Interviewer: The target is the B12-binding domain of dimethylamine corrinoid protein 1 from Methanosarcina acetivorans: MGVIVNGTVEGDVHDIGKSIVSTMLQSAGFEVHDIGRDVPIKNFVEKAKEVNADMIGLSALMTTTLPGQRDVIELLKEEGLRENVKVMIGGAPATQAWADKIGADCYAENASEAVAKAKELLA

The starting binder is a 117-residue nanobody: QLQLVESGGGLVQAGGSMRLSCAASGSVRDYFYGWHRQAPGKQRELVAAIDGGETYYDDSVKGRFTISRDNTKNTVYLQMNSLKVEDTAVYYCARIDNEDHRLTLYWGQGTQVTVSS

Backbone model:
């Protein structure tokens, strides 16, 4: 089905929204590696390499932690991995405009959208 | 192996109340639990979740449904008030285990809730 690394970015301790997304992705048949909350930027990339992830999901629930989503994408570019993995972002302060600005592959407003976008992008 | 058993479903008139129970074969403390529902011909949807001290409710049930747990009875509950015909569905309890960051999802067998007008 597909392999997804999901987590909440560094500095952000919110958990239930990320867990809801992980639950729904797993229910849809994806292999989900939920690495938790307050996740260092490098750990997203390291885990994605370890499990050969098809997608990274990045939650940020505060305006001050939104830049962590960009930082993951930039680290993927620096390591030559950006084209190997899809990046989905979410969280209350995140928007489609922000997703476009940082070069994410999609934005999901809620967990149902996250599943639909993952199926579409990993088809 | 963890087992989840739902109970408490049945027939209820619109405007009524009903309490669903999800009995776990082990501790419910500190785990993510969700109540999902599936109406005929529709996709299964999450309606409420509890994780530590946080709770979540879908907009369609917010203010009417309450999720809670009793750690001494290893049971998670869904109190459903002001029930509507559109709440008719099979309700499933689910739990996440996240060992070594590899997520595993456990489901119960489901309990039918039917709301009549």
């Amino acid at each position: 089905m597909g392999v997804i690394v999901n987590g909440t970015v560094e500095g952000d301790v919110h958990d239930i929204g990320k867990s809801i997304v992980s639950t729904m992705l797993q229910s849809a048949g994806f292999e989900v590696h939920d690495i938790g909350r307050d996740v260092p930027i490098k750990n997203f990339v390291e885990k994605a390499k370890e499990v050969n992830a098809d997608m990274i999901g990045l939650s940020a629930l505060m305006t001050t932690t939104l830049p962590g989503q960009r930082d993951v994408i930039e680290l993927l570019k620096e390591e030559g991995l950006r084209e190997n993995v899809k990046v989905m972002i979410g969280g209350a302060p995140a928007t489609q405009a922000w997703a476009d600005k940082i070069g994410a592959d999609c934005y999901a407003e809620n967990a149902s959208e996250a599943v639909a976008k993952a199926k579409e992008l990993l088809a | 192996q963890l087992q989840l058993v739902e109970s408490g479903g049945g027939l209820v008139q619109a405007g009524g109340s009903m309490r669903l129970s999800c009995a776990a074969s082990g501790s419910v403390r500190d785990y993510f639990y969700g109540w999902h529902r599936q109406a005929p011909g529709k996709q299964r949807e999450l309606v409420a979740a509890i994780d530590g001290g946080e709770t979540y409710y879908d907009d369609s049930v917010k203010g009417r449904f309450t999720i809670s747990r009793d750690n001494t009875k290893n049971t998670v509950y869904l109190q459903m008030n002001s029930l509507k015909v559109e709440d008719t569905a099979v309700y499933y309890c689910a739990r996440i285990d996240n060992e070594d960051h590899r997520l595993t999802l456990y489901w119960g067998q489901g309990t039918q809730v039917t709301v009549s007008s």

Where do they meet?

Designer: The binder's Phe32 in CDR1, Leu46 in the framework, and Asp51, Glu54 and Tyr56 in CDR2 gather around Ile16 and Ile20 on a target helix. CDR3 lies farther along that helix and against the target strand from Glu31 to Asp34. Numbering is sequential along each chain, without an antibody scheme. The structures and the effects on binding are all computed, and none has been tested experimentally.

Interviewer: Gain, loss or no change from p.Phe32Asn with p.Glu54Asp in the binder?

Designer: A predicted loss. Phe32 rests against target Ile16, Ser19, Ile20 and Thr23, whereas the small, polar asparagine finds no lasting partner. Asp54 still touches target Ile16 but lacks glutamate's hydrogen bond to its backbone. Either change could be responsible. The starting design remains the parent, meaning the best so far and the basis for the next candidate.

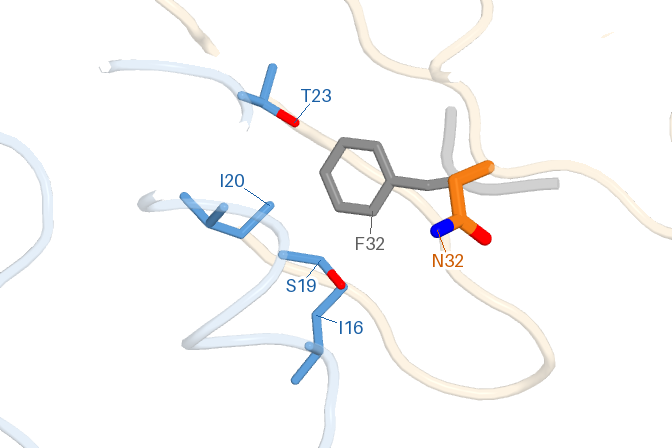
The change p.Phe32Asn beside target Ile16, Ser19, Ile20 and Thr23, with the old side chain gray, the new one orange and target residues blue. Each close-up shows one of several predicted models, with close polar atoms joined by dashes; a bond that most other predictions lack is treated as absent in the text.

Interviewer: Does p.Asp51Glu give better predicted affinity than the parent has?

Designer: Yes, better, and it carries forward. Both acids sit near the like charge of target Asp15, but glutamate adds packing against that residue and a hydrogen bond to target Ser19. Its extra methylene probably supplies the reach.

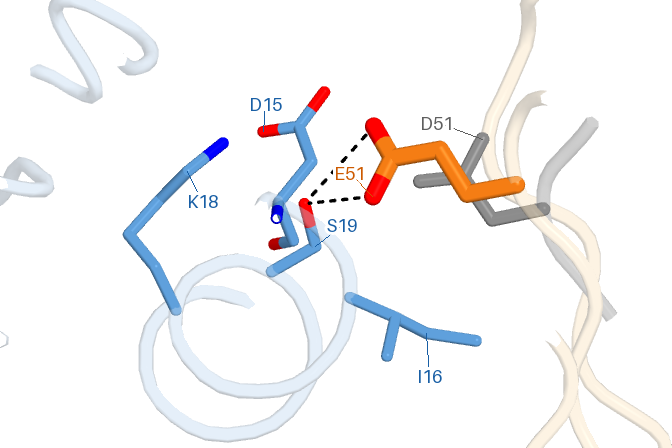
The change p.Asp51Glu near target Asp15, Ile16, Lys18 and Ser19.

Interviewer: Quick check on p.Phe32His, p.Ile50Leu and p.Arg102Ser: gain, loss or wash?

Designer: A large predicted loss. In the parent, Phe32 covers the target helix, Ile50 only grazes target Ile16, and Arg102 in CDR3 forms a salt bridge with target Glu31. The candidate cannot be placed reliably on the target, so there are no new contacts to tell us which change matters.

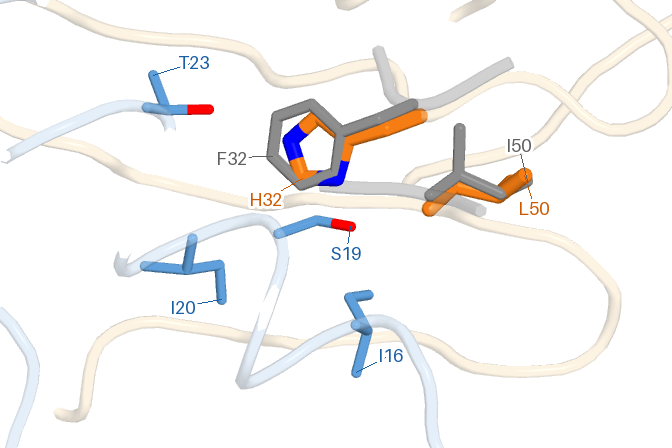
The changes p.Phe32His and p.Ile50Leu with target Ile16, Ser19, Ile20 and Thr23.

Interviewer: Gain, loss or no change from p.Glu51Asp with p.His101Gly?

Designer: A modeled loss. Asp51 gives up the hydrogen bond to target Ser19. In CDR3, Gly101 keeps the backbone pairing with target Asp34 but loses histidine's additional bond there and its contact with target Ile35. Undoing the earlier gain probably hurts, which leaves glycine's share unclear.

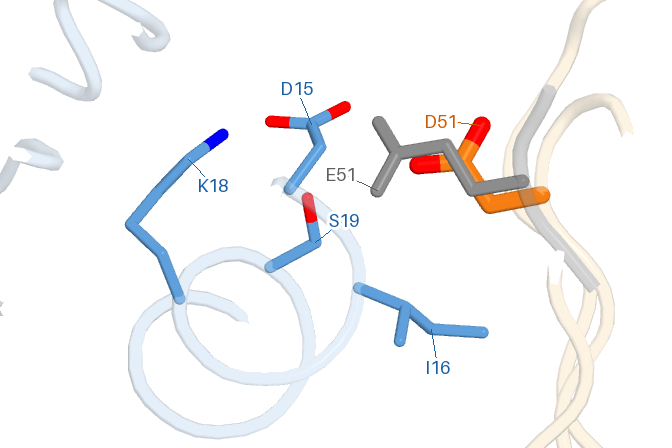
The change p.Glu51Asp near target Asp15, Ile16, Lys18 and Ser19.

Interviewer: Do p.Glu54Ile and p.Leu103Thr improve on the parent's predicted affinity?

Designer: No, it comes out poorer. Isoleucine's side chain cannot hydrogen-bond to the backbone of target Asp15 and Ile16 as Glu54 does. Leu103 in CDR3 lies against target Ser22, Gln26 and Val32, while Thr103 engages target Asp34 instead. The binder shifts and its His101 loses its bonds to that aspartate, so the damage may extend beyond the changed residues.

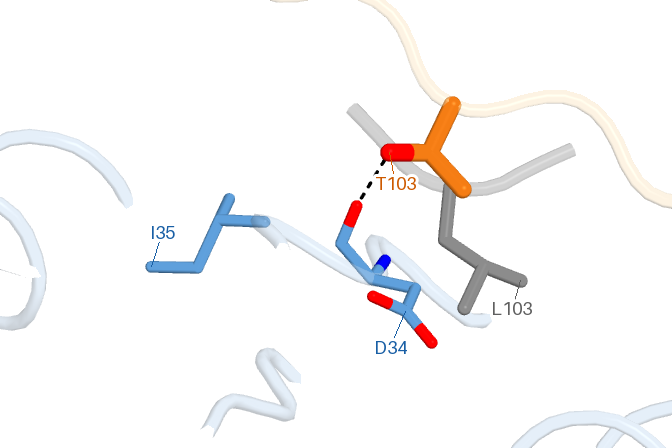
The change p.Leu103Thr near target Asp34 and Ile35, with the old binder overlaid on the new pose.

Interviewer: Quick check on p.Arg102Pro: gain, loss or wash?

Designer: A predicted gain, and the new parent. Proline keeps contact with target Glu31 and His33, but the salt bridge disappears, as do binder His101's hydrogen bonds to target Asp34. The contacts don't explain the gain. Proline may usefully stiffen the loop, though that is conjecture.

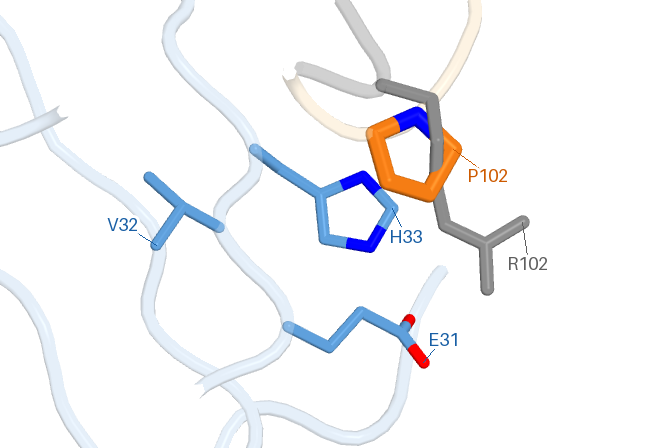
The change p.Arg102Pro beside target Glu31, Val32 and His33.

Interviewer: Gain, loss or no change from p.Leu105Phe?

Designer: A large computed loss. This CDR3 leucine touches target Thr23, and the ring also reaches target Ser22 and Gln26. However, binder Asn98 loses its hydrogen bonds and packing with target Asp34. In this parent, fitting the ring may pull another part of the loop away.

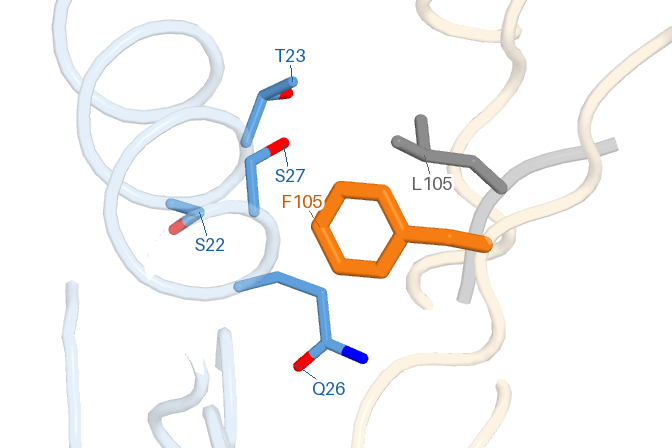
The change p.Leu105Phe beside target Ser22, Thr23, Gln26 and Ser27.

Interviewer: Does combining p.Tyr33Met, p.Pro102Arg and p.Leu105Phe give better affinity?

Designer: Yes, better predicted affinity, and all three carry forward. Phe105 meets target Thr23 and Gln26, and the restored Arg102 hydrogen-bonds to the backbone of target Val32. Binder Leu46 also picks up target Met24. Neither tyrosine nor methionine at binder position 33 makes persistent contact, so any effect there is probably indirect. Since Phe105 alone does badly, its value seems to depend on position 33, position 102 or both.

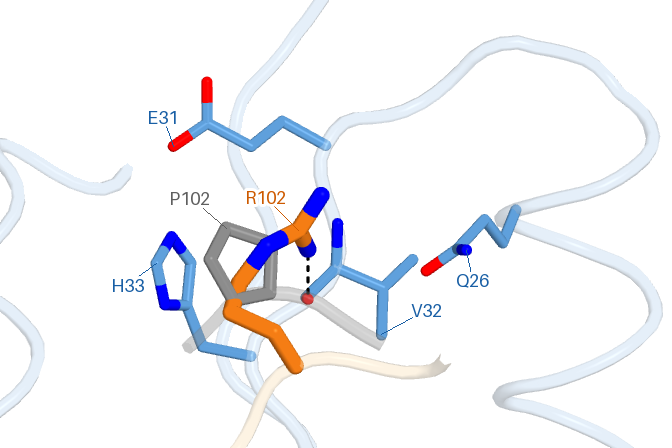
The change p.Pro102Arg near target Gln26, Glu31, Val32 and His33.

Interviewer: What about p.Glu54Ser, p.His101Asp and p.Arg102Lys: gain, loss or wash?

Designer: A large predicted loss. Asp101 turns histidine's hydrogen bond with target Lys47 into a salt bridge. But Ser54 lacks the bonds to the backbone of target Asp15 and Ile16, and Lys102 merely brushes target Val32, where arginine hydrogen-bonds. The new charge pair evidently cannot rescue the combination, though no single change can be blamed.

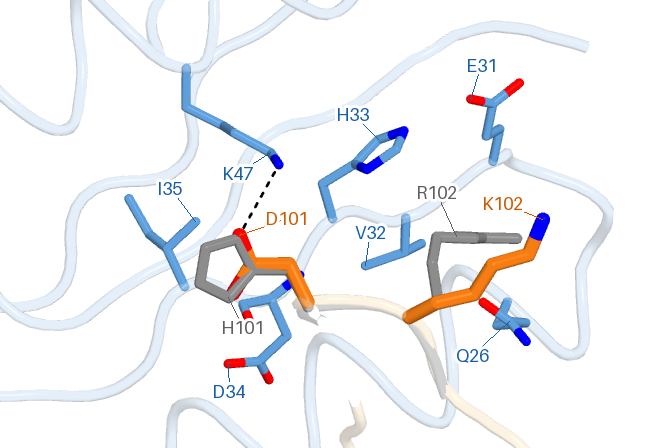
The changes p.His101Asp and p.Arg102Lys near target Val32, His33, Asp34 and Lys47.

Interviewer: Gain, loss or no change from p.Phe32Trp?

Designer: A large modeled loss. Tryptophan keeps target Ile20 but trades Ser19 for Thr23 on that helix. Binder Leu46 and His101 also lose touch with target Met24 and His33, respectively. The double ring may be too bulky to let the rest settle.

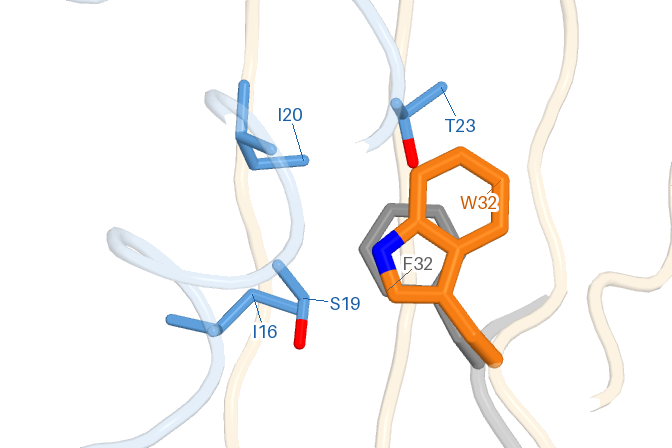
The change p.Phe32Trp beside target Ile16, Ser19, Ile20 and Thr23.

Interviewer: Do p.Phe32Leu and p.Tyr56Trp give better affinity than the parent has?

Designer: Yes, better by prediction, and this becomes the parent. Leu32 keeps target Ser19 and lets go of Ile20. Trp56 retains tyrosine's contacts with target Ile16 and Ile20 and extends to Met24. Broader coverage of that hydrophobic patch is a plausible reason, but neither change is tested alone.

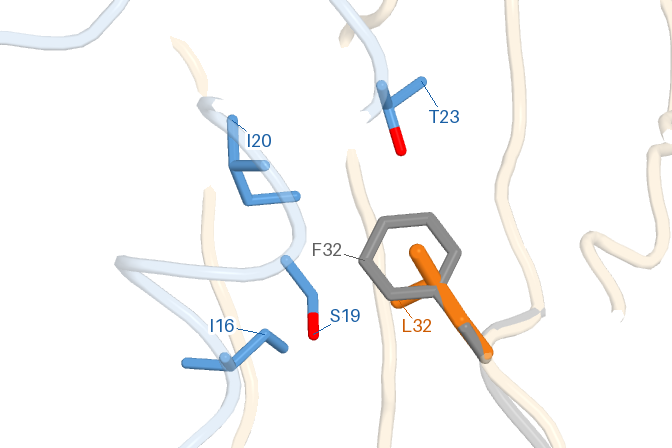
The change p.Phe32Leu beside target Ile16, Ser19, Ile20 and Thr23.

Interviewer: Quick check on p.Phe105Trp: gain, loss or wash?

Designer: A predicted wash, so Phe105 stays. Tryptophan holds target Thr23 but loses Gln26. Binder Leu103 gains contact with target Thr23 while binder Leu32 leaves target Ser19. Those exchanges may roughly cancel.

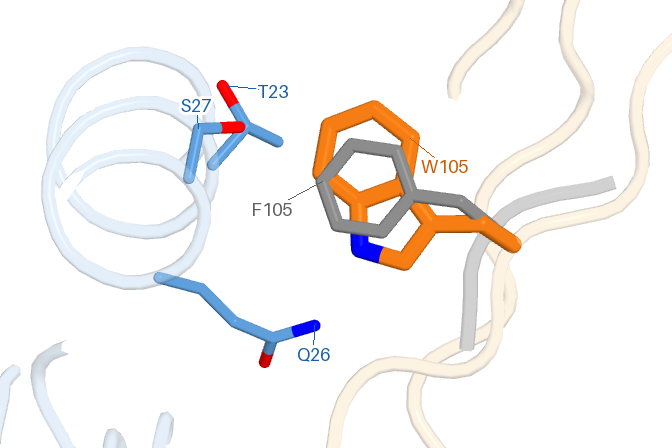
The change p.Phe105Trp beside target Thr23, Gln26 and Ser27.

Interviewer: Gain, loss or no change from p.Glu54Asp by itself?

Designer: Essentially no predicted change, and Glu54 stays. The shorter acid still touches target Ile16 but drops the bonds to the backbone of target Asp15 and Ile16, so those appear dispensable here. That points toward Asn32 as the trouble in the first candidate, although the parent differs.

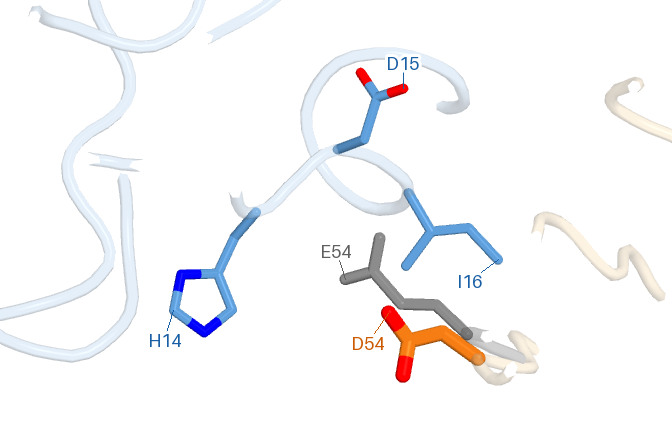
The change p.Glu54Asp near target His14, Asp15 and Ile16.

Interviewer: Does p.Leu103Asp improve affinity over the parent?

Designer: No, predicted affinity is far poorer. Leucine nestles against target Ser22 and Gln26, and its backbone hydrogen-bonds to the latter. With aspartate, no dependable arrangement of the complex emerges. Putting a charge where a nonpolar side chain sits probably carries a steep cost in shedding water.

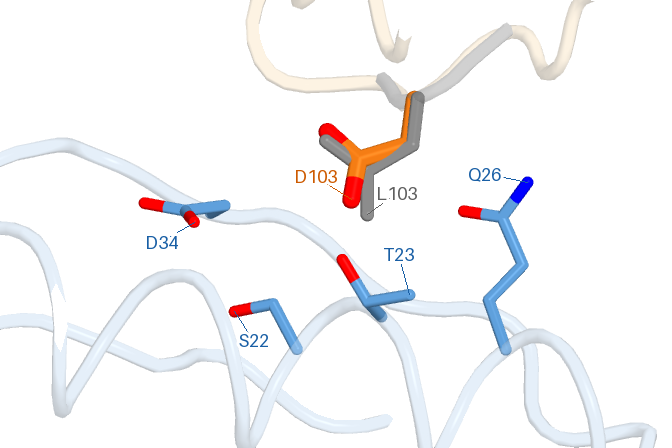
The change p.Leu103Asp with target Ser22, Thr23, Gln26 and Asp34.

Interviewer: And p.Glu51Arg: gain, loss or wash?

Designer: A computed wash, so Glu51 remains. Arginine replaces the like-charge pairing with a salt bridge to target Asp15, but gives up contact with target Ile16 and the hydrogen bond to Ser19. The better charge match seems to be offset by a poorer fit.

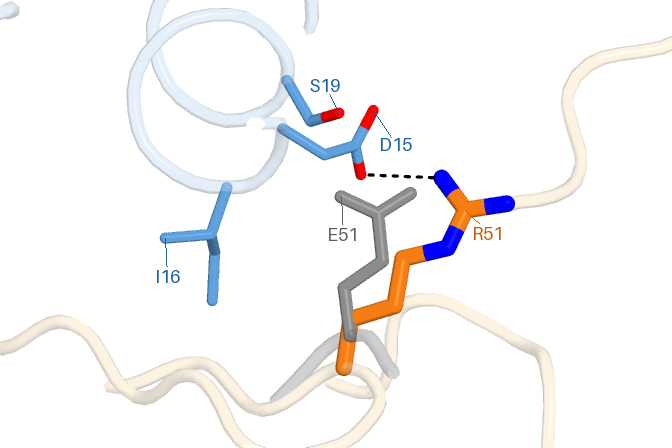
The change p.Glu51Arg near target Asp15, Ile16 and Ser19.

Interviewer: Gain, loss or no change from p.Phe105Arg?

Designer: A predicted loss. Arginine hydrogen-bonds to target Gln26, Ser27 and the backbone of Thr23, replacing the ring's packing on that stretch. Such bonds compete with water and restrain a flexible side chain, which may make them a poor trade.

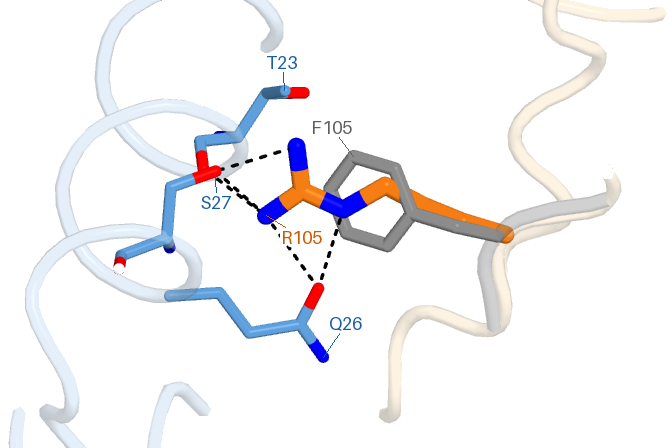
The change p.Phe105Arg beside target Thr23, Gln26 and Ser27.

Interviewer: Do p.Ala49Tyr, p.His101Met and p.Leu103Thr give better affinity than the parent has?

Designer: No, far poorer modeled affinity, and the binder's placement becomes uncertain. In the parent, Ala49 in CDR2 skims target Ile16 and Ile20, His101 bonds to target Asp34 and Lys47, and Leu103 rests on the target helix. Tyrosine might crowd the interface, methionine lacks histidine's polar ring, and threonine offers less nonpolar surface. Their effects cannot be separated.

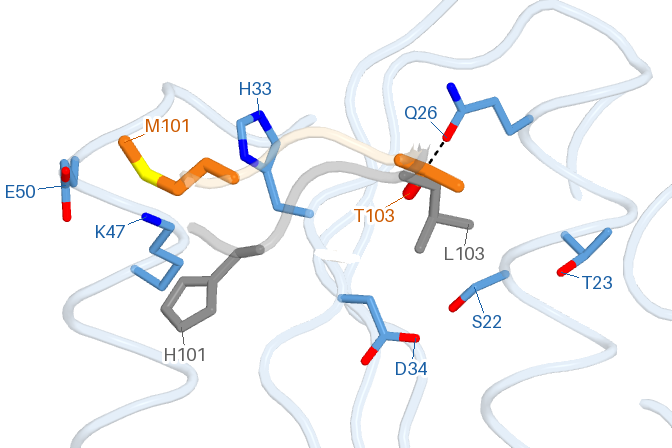
The changes p.His101Met and p.Leu103Thr with target Ser22, Gln26, Asp34 and Lys47.

Interviewer: Which candidate is best overall?

Designer: The one carrying p.Phe32Leu, p.Tyr33Met, p.Asp51Glu, p.Tyr56Trp and p.Leu105Phe. It is predicted to bind far better than the start, with a confidently modeled interface. Its sequence is: QLQLVESGGGLVQAGGSMRLSCAASGSVRDYLMGWHRQAPGKQRELVAAIEGGETWYDDSVKGRFTISRDNTKNTVYLQMNSLKVEDTAVYYCARIDNEDHRLTFYWGQGTQVTVSS

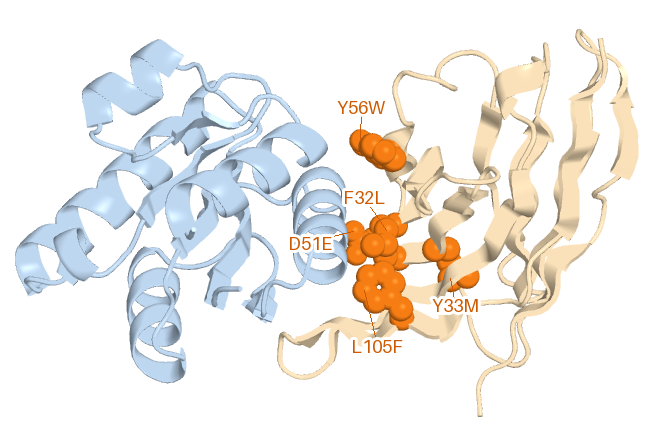
The whole final complex, with the target pale blue, the binder pale orange and side chains that differ from the start as orange spheres.

Interviewer: So what does this target want from a binder?

Designer: The predictions favor nonpolar coverage of the target helix, flanked by polar contacts. Binder Trp56 and Leu46 cover the patch formed by target Ile16, Ile20 and Met24. Binder position 32 seems to suit a moderately sized hydrophobic residue, with leucine favored alongside Trp56. At position 51, glutamate reaches target Ser19 and beats aspartate, while arginine does about as well. Position 54 accepts either acid.

In CDR3, they favor leucine at 103 and an aromatic ring at 105, the latter in the company of Met33 and Arg102. Binder Asn98, His101 and Arg102 hydrogen-bond along the target strand, though a salt bridge to target Glu31 appears unnecessary.

They argue against tryptophan at binder position 32, aspartate at 103, arginine at 105, and Phe105 combined with Tyr33 and Pro102. Polar residues at 32, non-acidic residues at 54, replacements for His101 and threonine at 103 also look risky, but those appear only alongside other changes.